Researcher: The target is a MoaD/ThiS family protein from a Planctomycetaceae bacterium.

Target sequence: MQLKIRYETLLKRAAGVARQSIDVAETQDVRDIVGELASQANNKVRSMLVDAAGNMQPSLLIFVNDCQVNASDSCPLSDGDEITLMSPISGG

Starting antibody Fv: VH: DVQLQESGPGLVKPSQSLSLTCTVTGYSITNGYLVNWIRQFPGNELEWMGYIIYSGPYNYNPSLKSRISITRDTSKNQFFLQLNPVTTEDTATYYCARLDLENLSLLYWGQGTLVTVSA VL: DIKMTQSPSLMSASPGEKVTMTCSASSSVVYLYWYQQKPRSSPKPWIYLASGLASGVPARFSGSGSGTSYSLTISSMEAEDAATYYCQQGLQMRPTFGAGTKLEIK

Predicted complex (target, then binder):
């Protein structure tokens, strides 16, 4: 399935882009998507998405089609969904 | 300086709609604002109702999910709350409160507006 | 929902006394805030991220804690510190508030 990624505010600046697309397996959830993005990211974006141990940053805000989701819950995704990522705390 | 001002009717009848406006002055809301709606009941209990970010992302209190809508108009520098239908249990002082997403700050509260729901 | 429990609900202190009030969460929280509210006024930002002082807050105030246990301390009570103090958790899912600690001057 193809997903749309939107970076807001601090993450947009760190990523250097506002938007990207990602192709993933249909069984992957929001946590899997954040992990995949972190694996591809520059060091600054990676540190906003995951900690040194690879766990998702608790400060990260995640929205699916503009509705906030809790990353600790299973959040199934559909083809064409838009995931918005933002950090409300300055990463530098 | 940035100011928030709540406005709307002070009295609403049960089963009708409550509509409030939060007007922001001294700062453009497109500069990274998250605005909460928070109410304080007559016994001083505080309840978070929901938030919206200027660019669209939002979250609502699940206890209000079927009755609440939070929207914004970036051209007017305004945020809106709609709660429909209301009951006497919705009598409270309603606040809008901002958070700047690019710094580590507290909620900055408006002055609040008292809404009484009474037949 | 994460329940925030503040203790005590009511306390009083003489000028110059050290004051400590607590806020506990039913599970671990990341964002912890404190607000001061005086009668007929809206809550004012006081302490952010457990320990940072908001602008204009006197240096006699401090905040500490992590996980499920947090406190607000006034090193030396002054008359102007009489108010109700609320803690709040979260920007993530369902921000919640404590019931408040009312602090009175003796």

Modeller: Every structure and every gain, loss or neutral effect here is computed, not measured.

Researcher: Numbering each chain sequentially, what does heavy-chain Ile53→Leu with Asn59→Tyr do?

Modeller: That candidate ranks far lower than the start. In CDR-H2, Ile53 rests against the target's Phe63 and Met86, while Asn59 hydrogen-bonds to its Gln68. The candidate has no reliable pose, so its contacts are unknown, and either edit could be responsible.

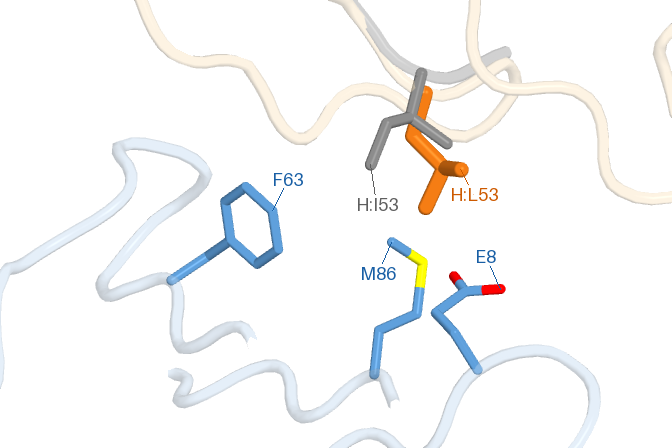
Heavy-chain Ile53→Leu near target Glu8, Phe63 and Met86, with old side chains gray, new ones orange and target residues blue. Throughout, dashed lines are the polar contacts of just the one model drawn; the description keeps to bonds found in a majority of the models.

Researcher: And heavy-chain Tyr51→Ile alone?

Modeller: Predicted binding is much weaker. Tyr51 lies against target Phe63 and hydrogen-bonds to Gln68. The new pose is uncertain, but isoleucine has neither ring nor hydroxyl, suggesting that hydrophobicity alone is insufficient here.

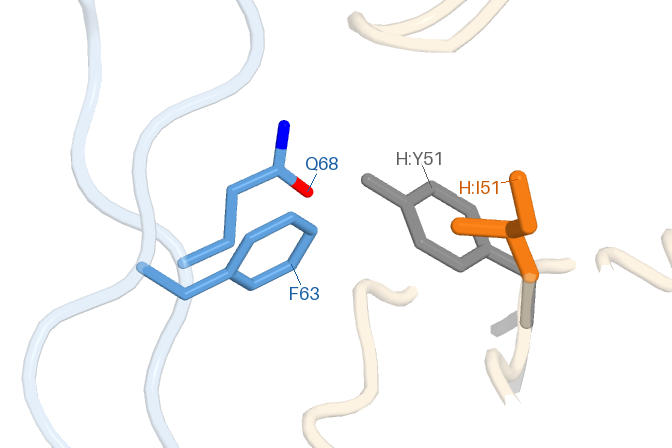
Heavy-chain Tyr51→Ile beside target Phe63 and Gln68.

Researcher: What about heavy-chain Ile53→Trp with Gly56→Asp?

Modeller: It ranks far lower, with no dependable pose. Tryptophan may crowd the Phe63 and Met86 patch that Ile53 covers. Gly56 only grazes target Asp66, and aspartate there could bring like charges together.

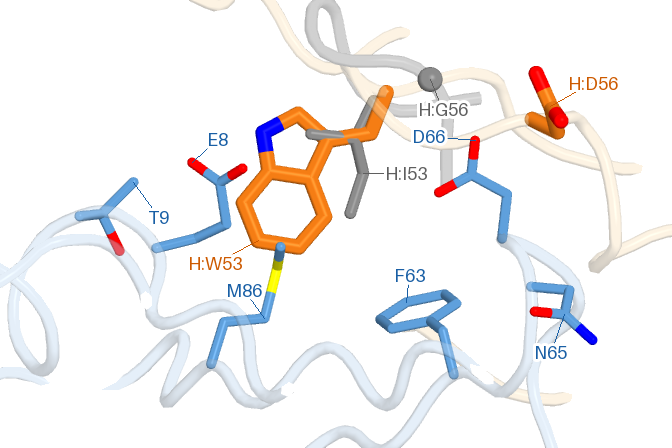
Heavy-chain Ile53→Trp and Gly56→Asp, overlaid on the earlier pose near target Phe63, Asp66 and Met86.

Researcher: Suppose we combine heavy-chain Tyr51→Trp, Ser55→Ala and Asn59→Arg with light-chain Tyr31→Lys.

Modeller: Predicted affinity decreases sharply. Ser55 scarcely reaches the target, but Tyr51 and Asn59 both bond to Gln68, and Tyr31 bonds to the target's Ser59 backbone and touches Ile89. Without a trustworthy pose, I cannot apportion the loss.

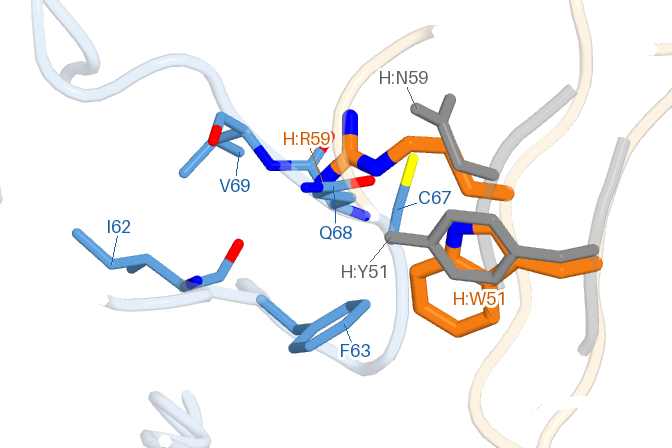
Heavy-chain Tyr51→Trp and Asn59→Arg, overlaid on the earlier pose near target Phe63 and Gln68.

Researcher: How does heavy-chain Tyr58→Leu with Asn59→Tyr fare?

Modeller: It ranks lower, so the start remains the running best. Tyr58 pairs its backbone with those of target Asp66 and Gln68 and packs against Asp66 and Cys67. Replacing it and its neighbour may unsettle that pairing, though the candidate's pose is unresolved.

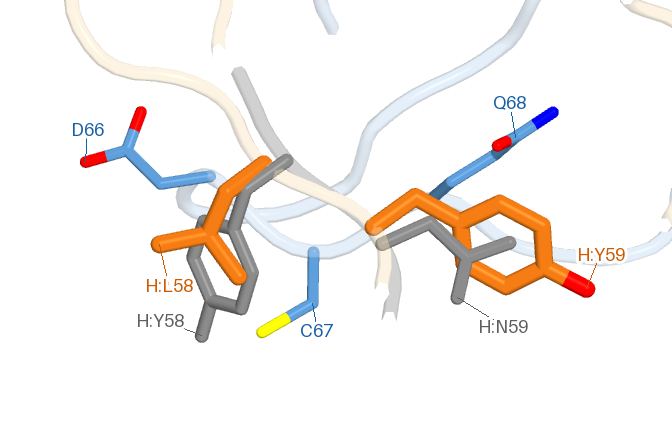
Heavy-chain Tyr58→Leu and Asn59→Tyr beside target Asp66, Cys67 and Gln68.

Researcher: What happens with heavy-chain Gly32→Asp?

Modeller: Predicted binding is stronger, making this the running best. In CDR-H1, glycine makes no lasting contact, whereas aspartate packs against target Thr9, despite the like charge of nearby Glu8. Light-chain Gln92 gains a bond to the target's Leu60 backbone, while light-chain Val30 and Met93 lose some packing. The new contacts may outweigh those costs.

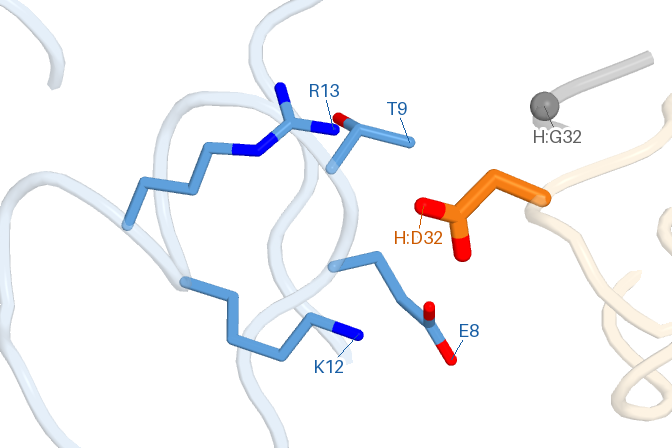
Heavy-chain Gly32→Asp near target Glu8 and Thr9.

Researcher: From there, consider heavy-chain Asp32→Pro, Tyr51→Asp, Asn59→Tyr and Leu104→Met.

Modeller: The candidate ranks far lower and cannot be placed with confidence. It replaces residues contacting target Thr9, Phe63 and Gln68, plus Leu104, which meets Pro88 and Ile89. Trading the Tyr51 ring for a charge is a plausible cause, but is not isolated.

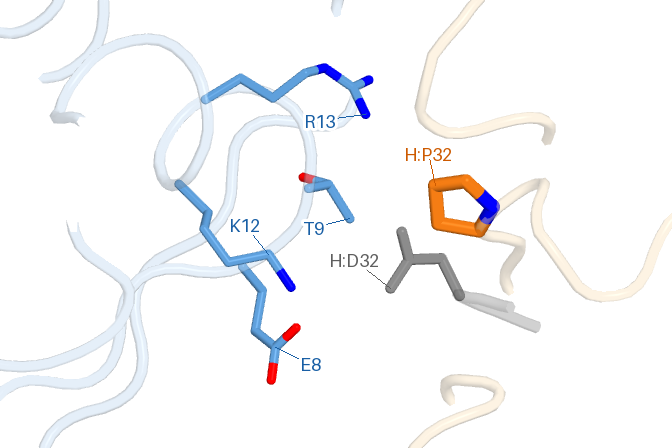
Heavy-chain Asp32→Pro near target Glu8 and Thr9.

Researcher: And heavy-chain Asn59→Phe with light-chain Gln92→Asn?

Modeller: Predicted affinity decreases greatly. Phe59 still touches target Gln68 but cannot hydrogen-bond through its side chain. In CDR-L3, the shorter Asn92 keeps its contacts with Pro58 and Leu61 but loses the bonds to Leu60 and Gln68. Both chains thus loosen their hold on Gln68, which probably outweighs new light-chain contacts with target Ser59.

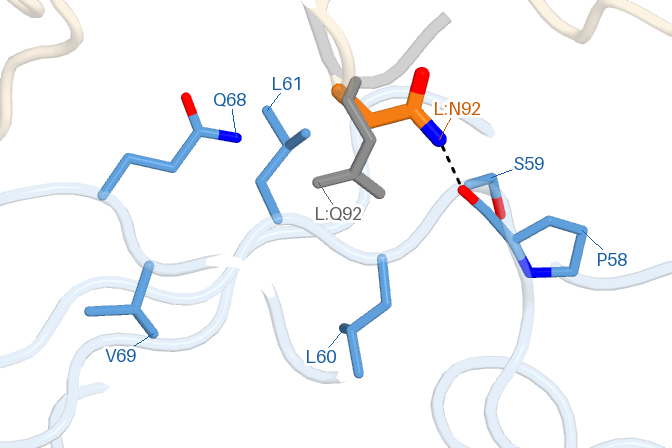
Light-chain Gln92→Asn among target Pro58, Leu60, Leu61 and Gln68.

Researcher: What of heavy-chain Asn59→Ser with Glu102→Asp?

Modeller: This ranks higher and becomes the running best. Serine, small and polar, preserves the bond and packing with target Gln68, which light-chain Arg94 now touches too. In CDR-H3, Glu102 has lost its starting salt bridge to target Arg13 by this stage, and Asp102 restores it. That may explain the gain, although the edits come together.

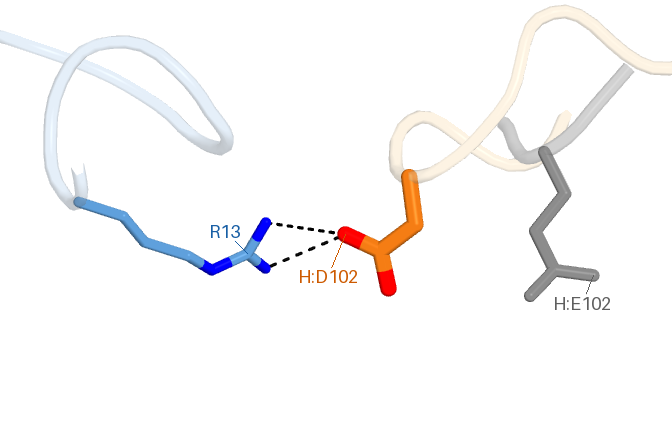
Heavy-chain Glu102→Asp beside target Arg13, with the old binder overlaid on the new pose.

Researcher: What does heavy-chain Gly56→Arg do?

Modeller: Predicted binding is far weaker. Where glycine just brushes target Asp66, arginine forms salt bridges with Asp66 and Glu82, but also approaches the positive Arg6. Repulsion, or losing glycine's backbone freedom, may cost more than the bridges return.

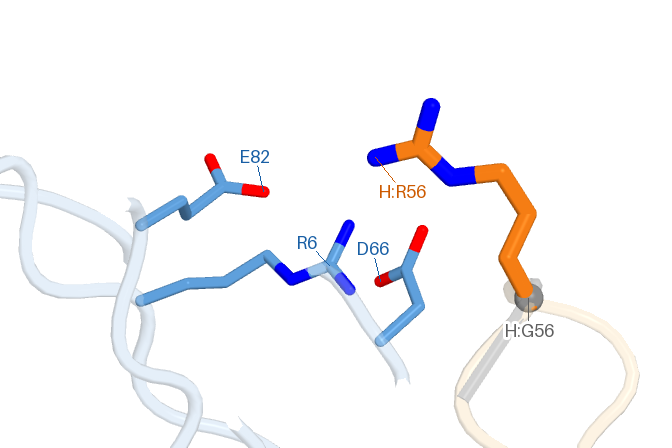
Heavy-chain Gly56→Arg among target Arg6, Asp66 and Glu82.

Researcher: And heavy-chain Tyr58→Thr?

Modeller: It ranks much lower. Threonine keeps the backbone bond to target Asp66, but loses the one to Gln68 and the packing on Asp66 and Cys67. The pose shifts, and the light chain gains contact with target Pro58 and Ser59 while releasing Leu60 and Leu61. Tyrosine apparently helps seat the whole antibody.

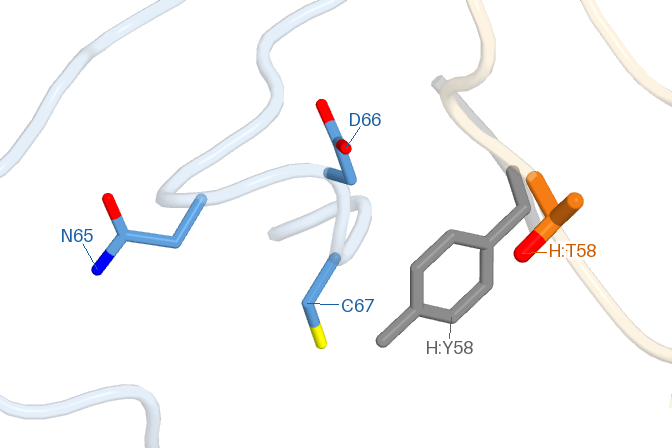
Heavy-chain Tyr58→Thr beside target Asp66 and Cys67.

Researcher: How about heavy-chain Ile29→Asn and Asn103→Asp with light-chain Met93→Gln and Pro95→Gly?

Modeller: Predicted affinity increases, and all these edits pass into the running best. Met93 packs on target Leu61, whereas Gln93 hydrogen-bonds to Asn70, amide to amide. The other edited positions make no persistent target contact before or after. Light-chain Val30 and Tyr31 gain contacts around target Pro58 and Ser59, while Gln92 and Arg94 give some up. Gln93 is a plausible contributor, but indirect effects could matter too.

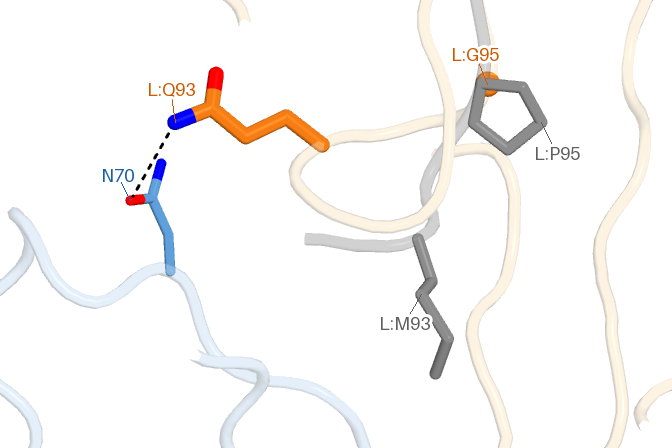
Light-chain Met93→Gln and Pro95→Gly with target Asn70, the old binder overlaid on the new pose.

Researcher: Take heavy-chain Asp32→Gly, Tyr51→Gln, Pro57→Gly and Leu104→Ile.

Modeller: That ranks far lower. Gln51 still bonds to target Gln68 but leaves Phe63. Gly57 hardly reaches Phe63 and Asp66, where proline packs, Gly32 abandons Thr9, and Ile104 only skims Pro88. Heavy-chain Tyr54 gains a bond to Glu8, but heavy-chain Ser59 loses its bond to Gln68. Widespread loss of packing is the likely explanation.

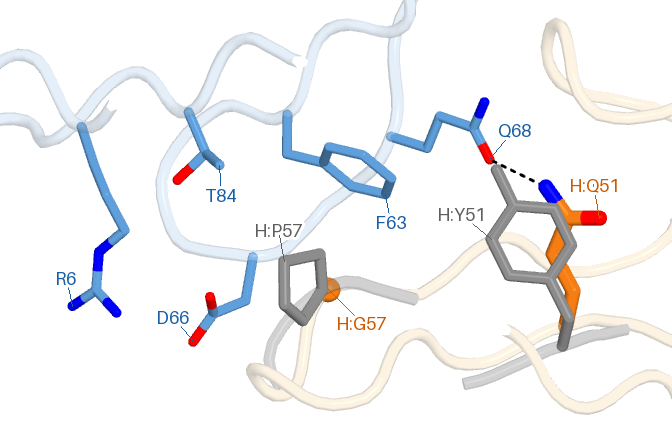
Heavy-chain Pro57→Gly and Tyr51→Gln near target Phe63, Asp66 and Gln68.

Researcher: What about heavy-chain Tyr51→Asn, Ser55→Lys and Tyr58→Phe with light-chain Val30→Ile?

Modeller: Predicted binding is much weaker, and no convincing pose emerges. In the running best, Ser55 bonds to target Glu8 and Val30 touches Pro58 and Ser59. With Tyr51 also gone, this cannot tell us whether phenylalanine could stand in for Tyr58.

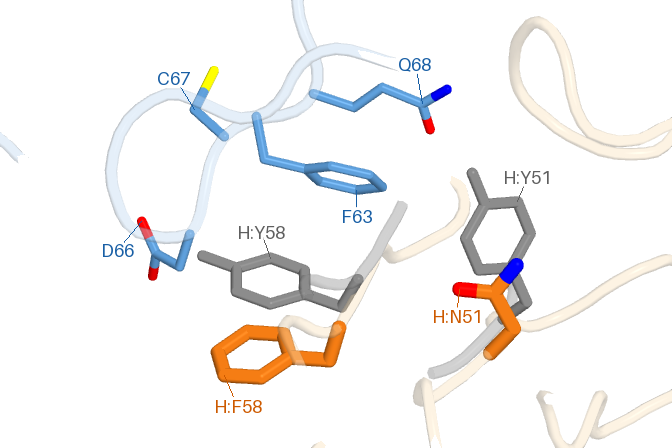
Heavy-chain Tyr58→Phe and Tyr51→Asn near target Phe63, Asp66, Cys67 and Gln68.

Researcher: And heavy-chain Tyr58→Ala with Leu104→Phe?

Modeller: Predicted affinity decreases steeply. Phe104 packs on target Pro88, as leucine does. Ala58 retains the backbone bonds to Asp66 and Gln68 but loses the packing on Asp66 and Cys67. Backbone pairing alone seems insufficient, though Phe104 may share the blame.

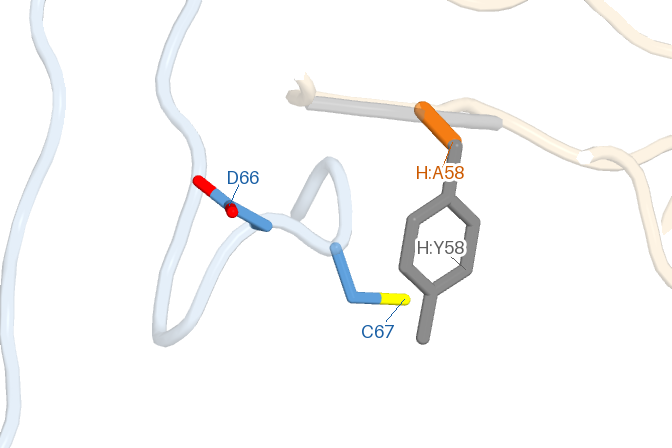
Heavy-chain Tyr58→Ala beside target Asp66 and Cys67.

Researcher: Which design is best overall?

Modeller: The one carrying heavy-chain Ile29→Asn, Gly32→Asp, Asn59→Ser, Glu102→Asp and Asn103→Asp, with light-chain Met93→Gln and Pro95→Gly. It ranks far higher than the start, and its interface is confidently predicted.

Its sequences: VH: DVQLQESGPGLVKPSQSLSLTCTVTGYSNTNDYLVNWIRQFPGNELEWMGYIIYSGPYSYNPSLKSRISITRDTSKNQFFLQLNPVTTEDTATYYCARLDLDDLSLLYWGQGTLVTVSA VL: DIKMTQSPSLMSASPGEKVTMTCSASSSVVYLYWYQQKPRSSPKPWIYLASGLASGVPARFSGSGSGTSYSLTISSMEAEDAATYYCQQGLQQRGTFGAGTKLEIK

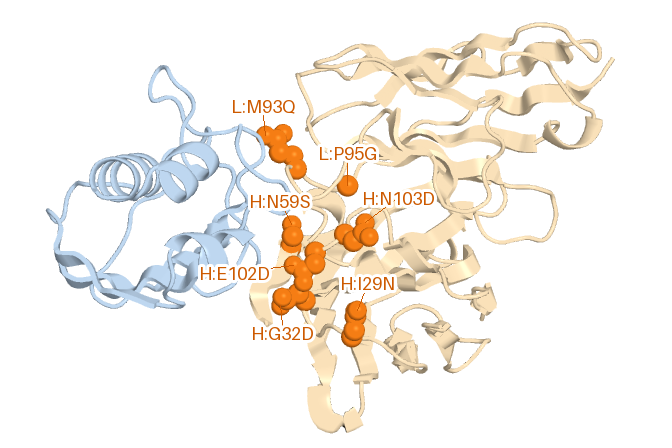
The whole final complex, target pale blue and binder pale orange, with side chains that differ from the start as orange spheres.

Researcher: What does this target want from a binder?

Modeller: The predictions favor ring and hydrophobic packing around target Phe63 and Met86, supplied by heavy-chain Tyr51, Ile53, Pro57 and Leu101, with Tyr58 lying along target Asp66 to Gln68. Gln68 suits hydrogen-bond partners: heavy-chain Tyr51, a small polar residue at heavy-chain 59, and the backbone of light-chain Leu91 and Gln92.

Around that core, they favor heavy-chain aspartates at 32 against Thr9 and at 102 against Arg13, with Leu104 on Pro88. On the light chain, they favor Tyr31 against target Ser59 and Gln93 against Asn70. They argue against replacing heavy-chain Tyr51, shrinking Tyr58 or putting arginine at 56. Bulky residues at heavy-chain 59 also look unpromising, though they appear only alongside other edits.